User: What surface does this minibinder cover on its target, a BPSL0067 family protein from Betaproteobacteria?

Target: MVDANDAKKNVKDKIYVGESHECVAVVKYFAKAPQTIIWKKGARVKGNTDIRSGTAIATFDSRGKFHGHAAIYINQTPAGINVYDQWNGMDGNGVPLHLRTIPFRGYGYPSNDGDQFYVIE

Starting binder: MTKKEVDELFRKILDKAMKEFQKEMLEIAEKKGYDDAEEYAKFQLTPEFQRAMAEFMRFLRRVRRELDKLIQ

Predicted structure:
């Protein structure tokens, strides 16, 4: 569902996608995700091999509301979840669209712990 | 240093080291023909990737051990 040539070009050119530099812009751009306020916590990503590439995933708080990070799921291995994501750096530490692995750590900040990701419904 | 300060320093080192490790792995994968996200998952299952990950994890454990010496 993700246009692979579009994703590769943006990664190569170090370009943010969507209407902002925020992580949520990626899932709105590639997965046509709606406004974050209506996102619901879906199936857990870790160990779920039925999730299709291009699916929007995110972290959620204890109330089941979006909180933390959002990304485009591609696949997973024991090393973690392979995603396309981006984030805005308030201190100049932003990263444009890129392929990365979110490791299965079981602790730490949501964006760096694959255990904390769920499908956006 | 306090334990909290050591924990925070380690997280900064880990985040930077993880980014560098993943950049190196992506470069190797591309040179070997694993040039998109689907192919990269195949590379992550190879013995070459698994050895590199194990060495990376050993490095992080050494760093953590050295940082723990700073806790008062």
């Amino acid at each position: 569902m993700v246009d692979a040539n579009d994703a590769k070009k943006n990664v190569k050119d170090k370009i943010y996608v969507g209407e902002s530099h925020e992580c949520v812009a990626v899932v709105k751009y590639f997965a046509k995700a709606p406004q974050t306020i209506i996102w619901k916590k879906g199936a857990r990503v870790k160990g779920n091999t039925d999730i299709r590439s291009g699916t929007a995933i995110a972290t959620f708080d204890s109330r089941g509301k979006f909180h933390g990070h959002a990304a485009i799921y591609i696949n997973q291995t024991p090393a973690g979840i392979n995603v396309y994501d981006q984030w805005n750096g308030m201190d100049g530490n932003g990263v444009p669209l890129h392929l990365r692995t979110i490791p299965f750590r079981g602790y730490g900040y949501p964006s760096n712990d694959g255990d904390q990701f769920y499908v956006i419904e | 240093m306090t334990k909290k300060e050591v924990d925070e320093l380690f997280r900064k080192i880990l985040d930077k080291a993880m980014k560098e490790f993943q950049k190196e792995m992506l470069e190797i994968a591309e040179k070997k023909g694993y040039d998109d996200a689907e192919e990269y998952a195949k590379f992550q299952l190879t013995p070459e990737f698994q050895r590199a990950m194990a060495e990376f994890m050993r490095f992080l454990r050494r760093v953590r051990r050295e940082l723990d010496k700073l806790i008062q």

Expert: Its three helices cover strands bearing the target's I74, N75, T77, N82, L99, T101 and P103, along with loop residues A79 and N112. Every structure and effect here is predicted, with no binding measurements involved. Each trial is compared with the parent sequence, the best design up to that point.

User: Binder Q22, in helix 1, rests against target T101 and hydrogen-bonds to its backbone. How would Q22->N change engagement?

Expert: It weakens predicted engagement, leaving no reliable binding position. Asparagine keeps the amide but is one carbon shorter, which may disturb the fit in this background.

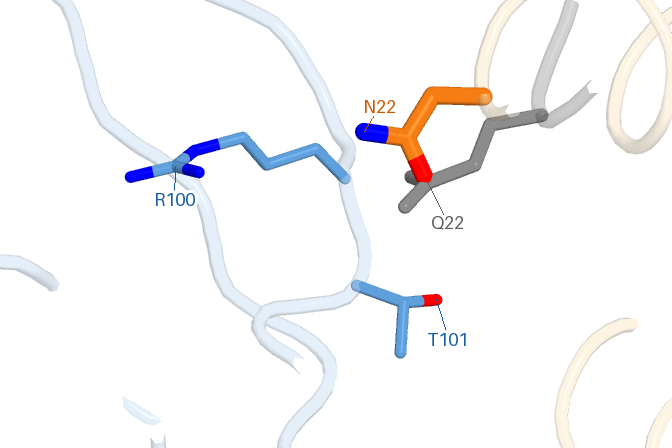
Q22->N near target R100 and T101, with the old side chain gray, the new one orange and target residues blue. Here and below, any dashes link polar atoms that lie close in one sampled model; the text follows the consensus of the predictions, so the two can differ.

User: Binder Q44, in helix 2, hydrogen-bonds to target T77, N82 and T101. Is Q44->H a help, a hindrance or neither?

Expert: A predicted hindrance, with the binder's placement uncertain. A rigid histidine ring probably cannot reproduce the bonds that glutamine's flexible amide makes across these strands.

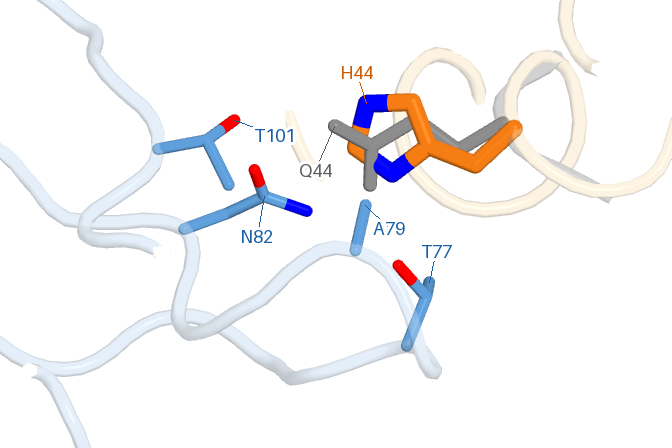
Q44->H overlaid on the parent pose, with target T77, A79, N82 and T101.

User: What happens with Q22->L and D35->Y? Binder Q22 bonds to target T101, while loop residue D35 grazes target K8.

Expert: Binding probably deteriorates, and no clear arrangement is predicted. Leucine's side chain cannot hydrogen-bond, and tyrosine replaces a charge with bulk, but either mutation could be responsible.

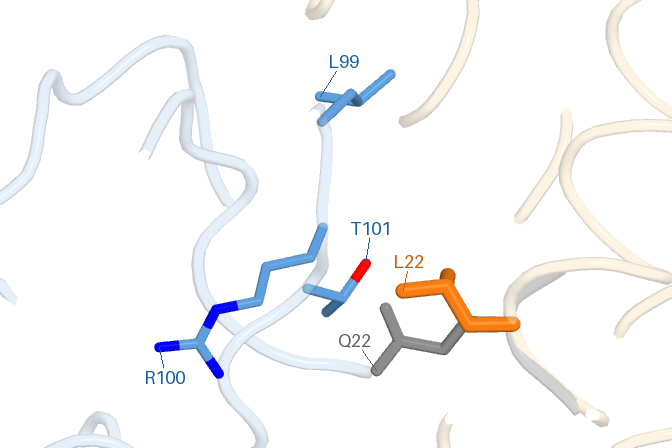
Q22->L overlaid on the parent pose, with target L99, R100 and T101.

User: Binder A37, in helix 2, nestles against target I74 and L99, its backbone bonding to N75. Does A37->Q leave binding unchanged?

Expert: No, predicted binding goes down, and docking becomes uncertain. Glutamine is probably too large and polar for this snug hydrophobic spot.

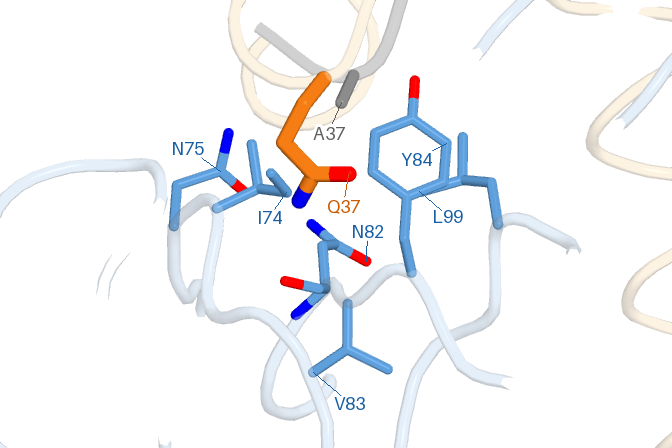
A37->Q overlaid on the parent pose, with target I74, N75, N82, V83, Y84 and L99.

User: Binder A41 skims target N75, T77 and N82, beside the hydrogen bonds of binder Q44. How would A41->V with Q44->M change engagement?

Expert: The pair weakens modelled engagement and leaves the contacts unresolved. Methionine lacks the bonding amide and valine may crowd the strands, though their effects cannot be separated.

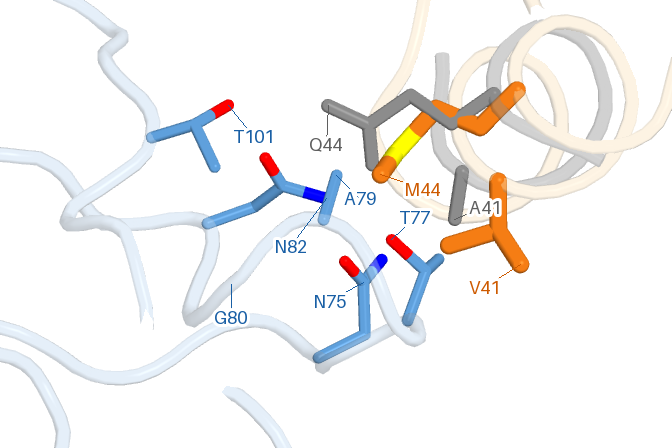
A41->V and Q44->M overlaid on the parent pose, with target N75, T77, A79, G80, N82 and T101.

User: Neither binder T2, in the opening loop, nor E8, in helix 1, steadily touches the target. What is your verdict on T2->S with E8->K?

Expert: Neither help nor hindrance is predicted. Both positions stay out of steady contact, which may explain the tolerance. Binder D36 gains a salt bridge to target K8, but the parent sequence stays.

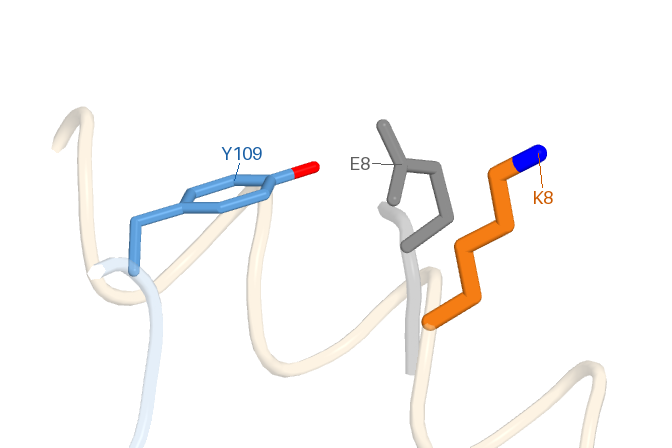
Binder E8->K, shown with target Y109.

User: Binder loop residue D36 only brushes target K8 in the parent sequence. What happens with D36->M?

Expert: Binding probably deteriorates, with no dependable placement predicted. Losing a negative charge near lysine may matter, although such light contact explains little.

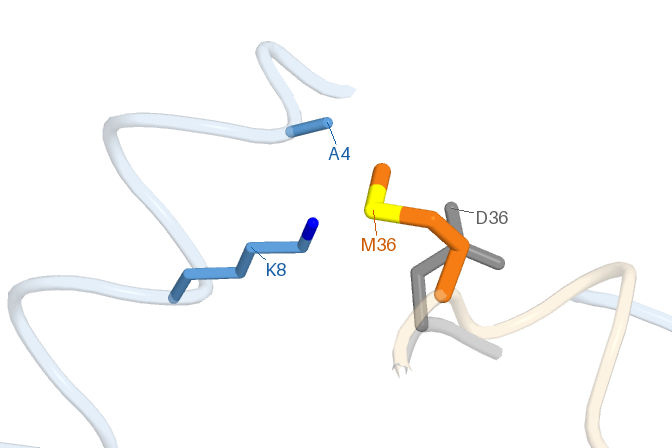
D36->M overlaid on the parent pose, with target A4 and K8.

User: Binder K19, in helix 1, just reaches target W87. Does K19->L leave binding unchanged?

Expert: No, predicted binding goes up. Leucine settles against target W87, whose broad aromatic ring plausibly suits a hydrophobic neighbor better than a charged one. Binder E38 also gains a hydrogen bond to target S53. K19->L enters the parent sequence.

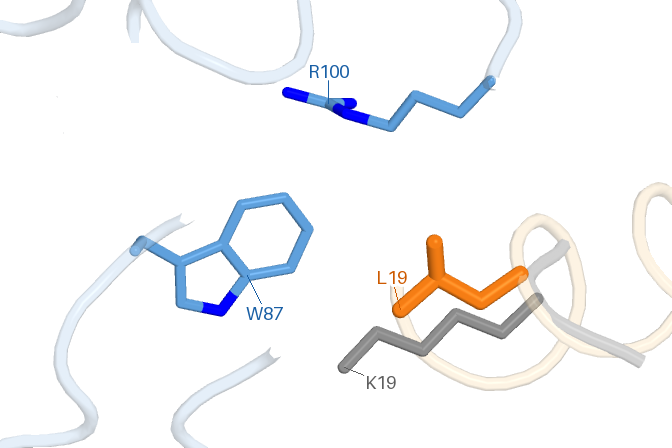
K19->L beside target W87 and R100.

User: Binder L14, also in helix 1, leans on target R105. How would L14->T change engagement?

Expert: It weakens computed engagement. Threonine only grazes target R105 and N112, and the bond to target S53 disappears. The side chain is probably too short to engage the arginine well.

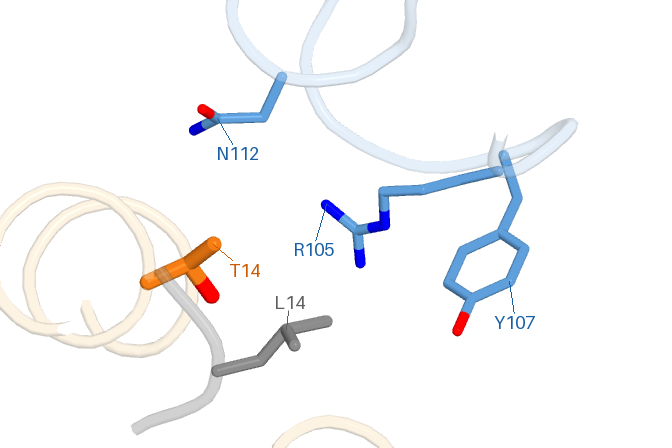
L14->T with target R105, Y107 and N112.

User: Binder Q22 bonds to target T101, and M53, in helix 3, skims target A79. Does Q22->N with M53->R help or hinder?

Expert: Neither, really, in the predictions. Binder N22 bonds to the backbones of target L99 and T101 and lies against R100, while binder R53 meets target A79. Binder D36 gains a salt bridge to target K8, but the bond to target S53 goes. These changes may balance, and neither mutation is kept.

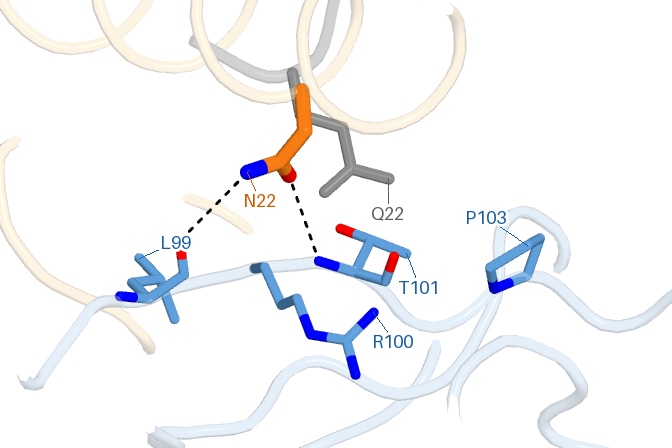
Q22->N with target L99, R100, T101 and P103.

User: What happens when Q22->S replaces that glutamine against target T101?

Expert: Predicted binding deteriorates sharply, with no trustworthy arrangement. Serine may be too small to supply either the backbone bond or useful packing.

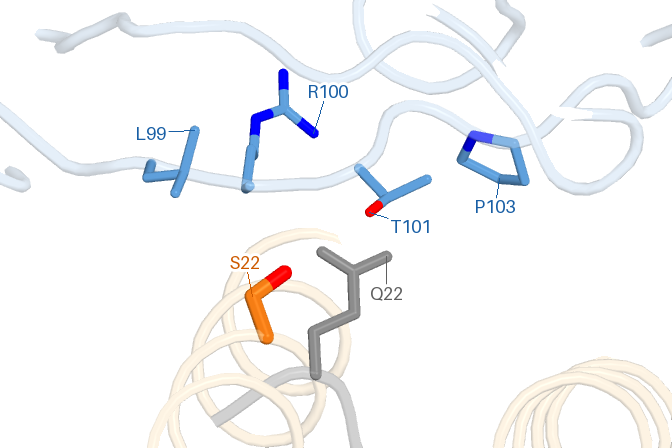
Q22->S with target L99, R100, T101 and P103.

User: Binder D15, in helix 1, forms a salt bridge with target R105 and a hydrogen bond with N112. Binder D35's backbone bonds to target K8. Does D15->N with D35->Q leave binding unchanged?

Expert: No, predicted binding falls steeply, and placement is unclear. Neutral asparagine cannot keep the salt bridge, a plausible cause, but the loop mutation may contribute too.

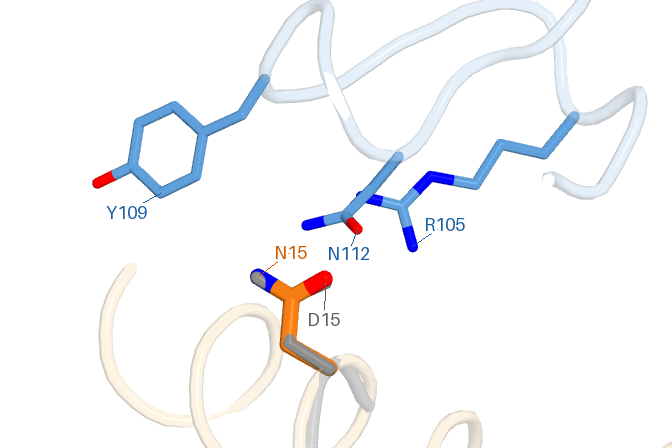
D15->N overlaid on the parent pose, with target R105, Y109 and N112.

User: How would Q22->F, at the contact with target T101, change engagement?

Expert: It leaves predicted engagement about unchanged. The ring lies against target A79, T101 and P103, perhaps offsetting the lost backbone bond. Binder R11, D15 and D36 gain contacts with target G108, Y109 and K8 respectively, while the bond to target S53 goes. The parent sequence keeps glutamine.

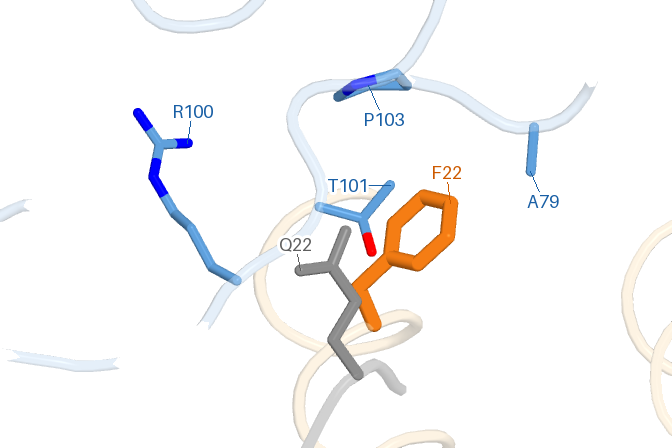
Q22->F with target A79, R100, T101 and P103.

User: What is your verdict on D15->I, replacing the aspartate that pairs with target R105 and N112?

Expert: A large predicted hindrance, with no settled docking. Isoleucine offers neither charge nor side-chain hydrogen bonding, suggesting that this polar patch needs the carboxylate.

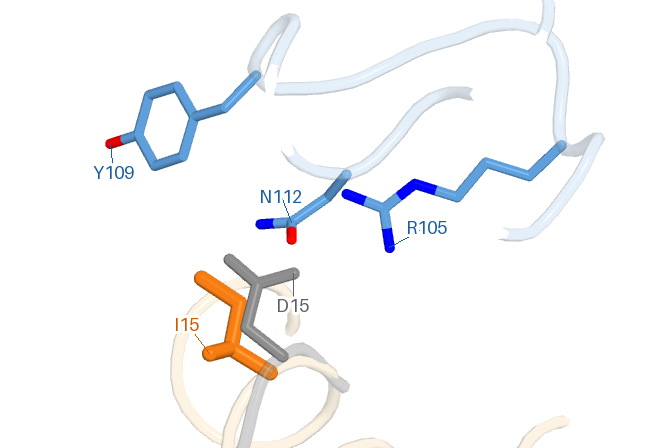
D15->I overlaid on the parent pose, with target R105, Y109 and N112.

User: Binder L14 rests on target R105. What happens with L14->E?

Expert: Binding is expected to improve. Glutamate forms a salt bridge with target R105 and both touches and hydrogen-bonds to Y107, although the bond to target S53 is lost. Its reach and negative charge probably suit the arginine. L14->E joins K19->L in the parent sequence.

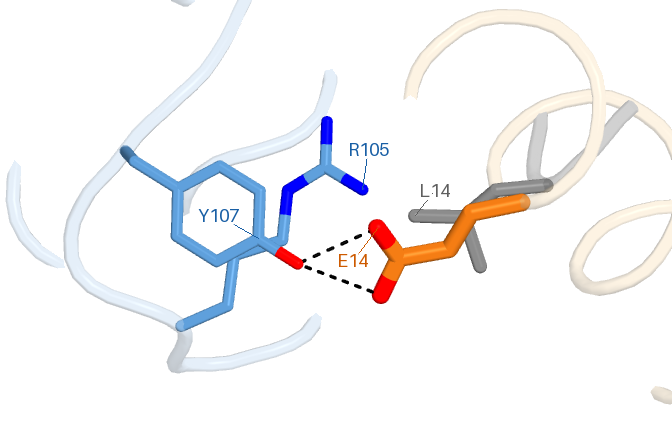
L14->E beside target R105 and Y107.

User: Binder E14 now engages target R105 and Y107, while binder A41 skims target N75, T77 and N82. Does E14->A with A41->E leave binding unchanged?

Expert: No, computed binding drops greatly, and the complex is poorly defined. Alanine removes the salt bridge, while glutamate may force charge into a tight space. Either could be to blame.

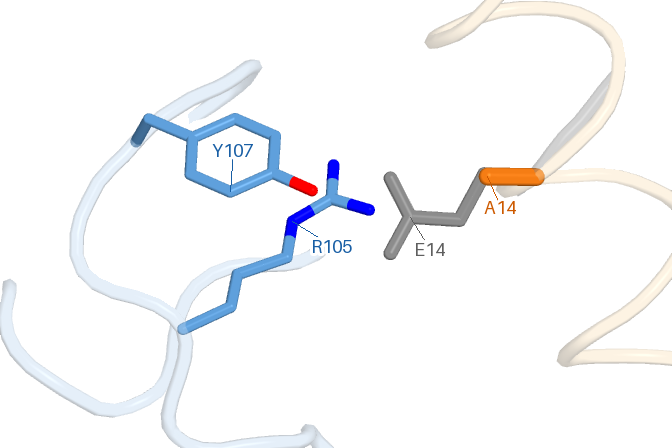
E14->A overlaid on the parent pose, with target R105 and Y107.

User: How would E14->I with Y40->T change engagement? Binder E14 pairs with target R105, and Y40, in helix 2, lightly contacts target N82, L99 and T101.

Expert: The pair greatly weakens predicted engagement, leaving no credible placement. Losing the charge, the aromatic ring or both may account for it.

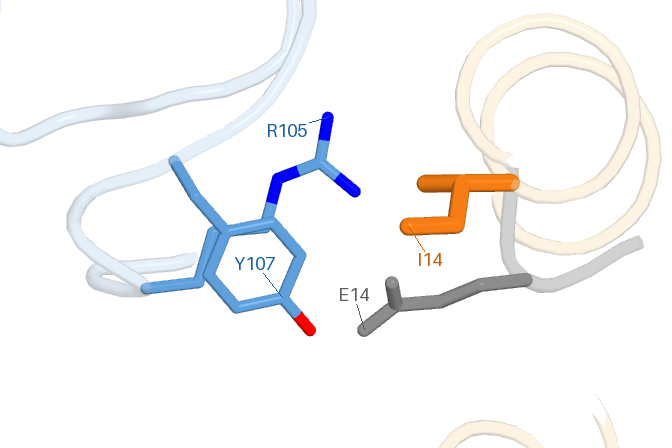
E14->I with target R105 and Y107.

User: Binder Q22 still bonds to target T101. Does Q22->N alone help or hinder this parent sequence?

Expert: Neither, really, as modelled. Asparagine bonds to the backbones of target L99 and T101 and touches R100. Binder R11 meets target Y109, and binder E14 shifts its hydrogen bond from target Y107 to N112. However, binder D15 loses its salt bridge to target R105 and its packing against N112. Gains may cancel losses, and the parent sequence stays.

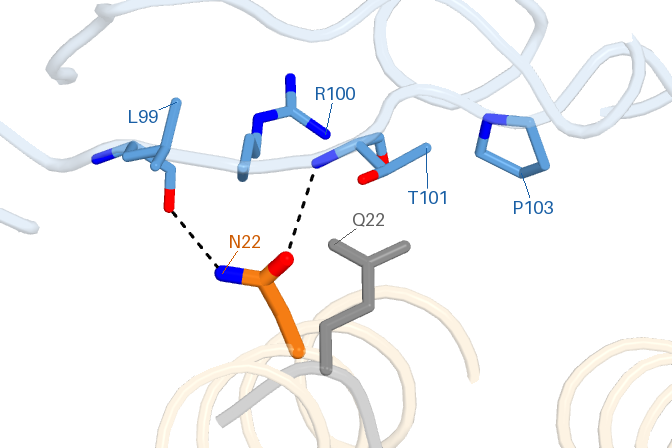
Q22->N with target L99, R100, T101 and P103.

User: What happens with Q22->N plus M53->F, changing the glutamine on target T101 and the methionine grazing target A79?

Expert: Predicted binding improves. Binder F53 presses against target A79 and P103, binder F10 meets target Y107, and N22 makes the same contacts as before, with similar shifts along helix 1. Since Q22->N alone is neutral, the gain probably comes from phenylalanine covering this nonpolar patch, at least alongside N22. Both mutations are kept.

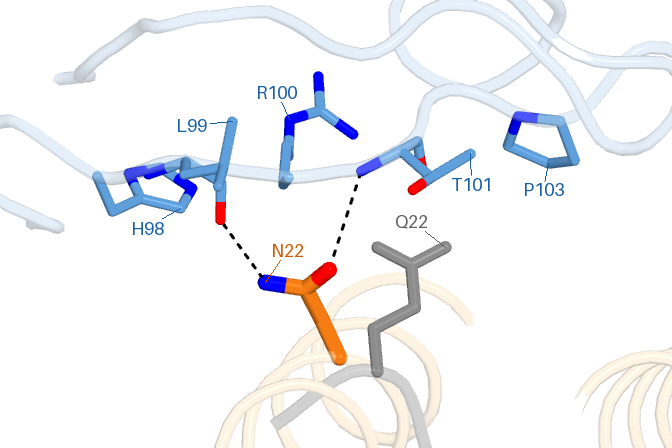
Q22->N with target H98, L99, R100, T101 and P103.

User: Which design is best overall?

Expert: The one carrying L14->E, K19->L, Q22->N and M53->F, predicted to bind far better than the start: MTKKEVDELFRKIEDKAMLEFNKEMLEIAEKKGYDDAEEYAKFQLTPEFQRAFAEFMRFLRRVRRELDKLIQ

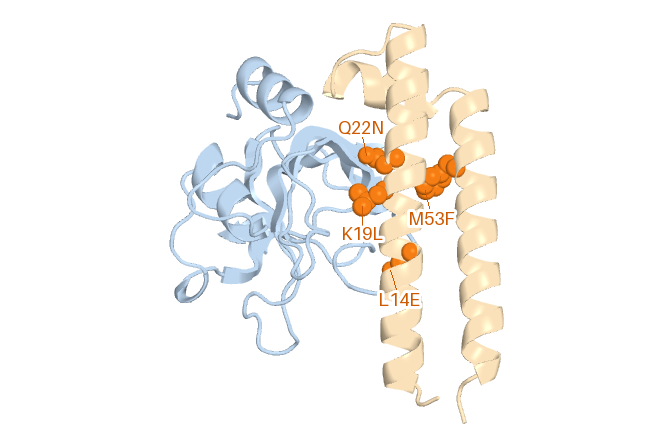
The whole complex, with the target pale blue, the binder pale orange and side chains differing from the start as orange spheres.

User: What does this target want from a binder?

Expert: The predictions favor acidic side chains at binder positions 14 and 15, facing target R105 and N112. They favor hydrophobic ones at 19 and 53, with leucine on target W87 and phenylalanine on A79 and P103. Binder M18, L26, Y40 and F49 supply further packing.

Along the target's strands, they favor a small alanine at binder position 37 and glutamine at 44, whose amide links target T77, N82 and T101. Binder position 22 accepts an amide that reaches the target backbone or an aromatic ring that packs nearby, though asparagine's suitability depends on the surrounding sequence.

They disfavor serine at binder position 22, threonine at 14, glutamine's bulk at 37, histidine at 44, and hydrophobic replacements for the aspartates at 15 and 36. Enlarging binder A41 also looks risky, although that evidence comes only from paired mutations.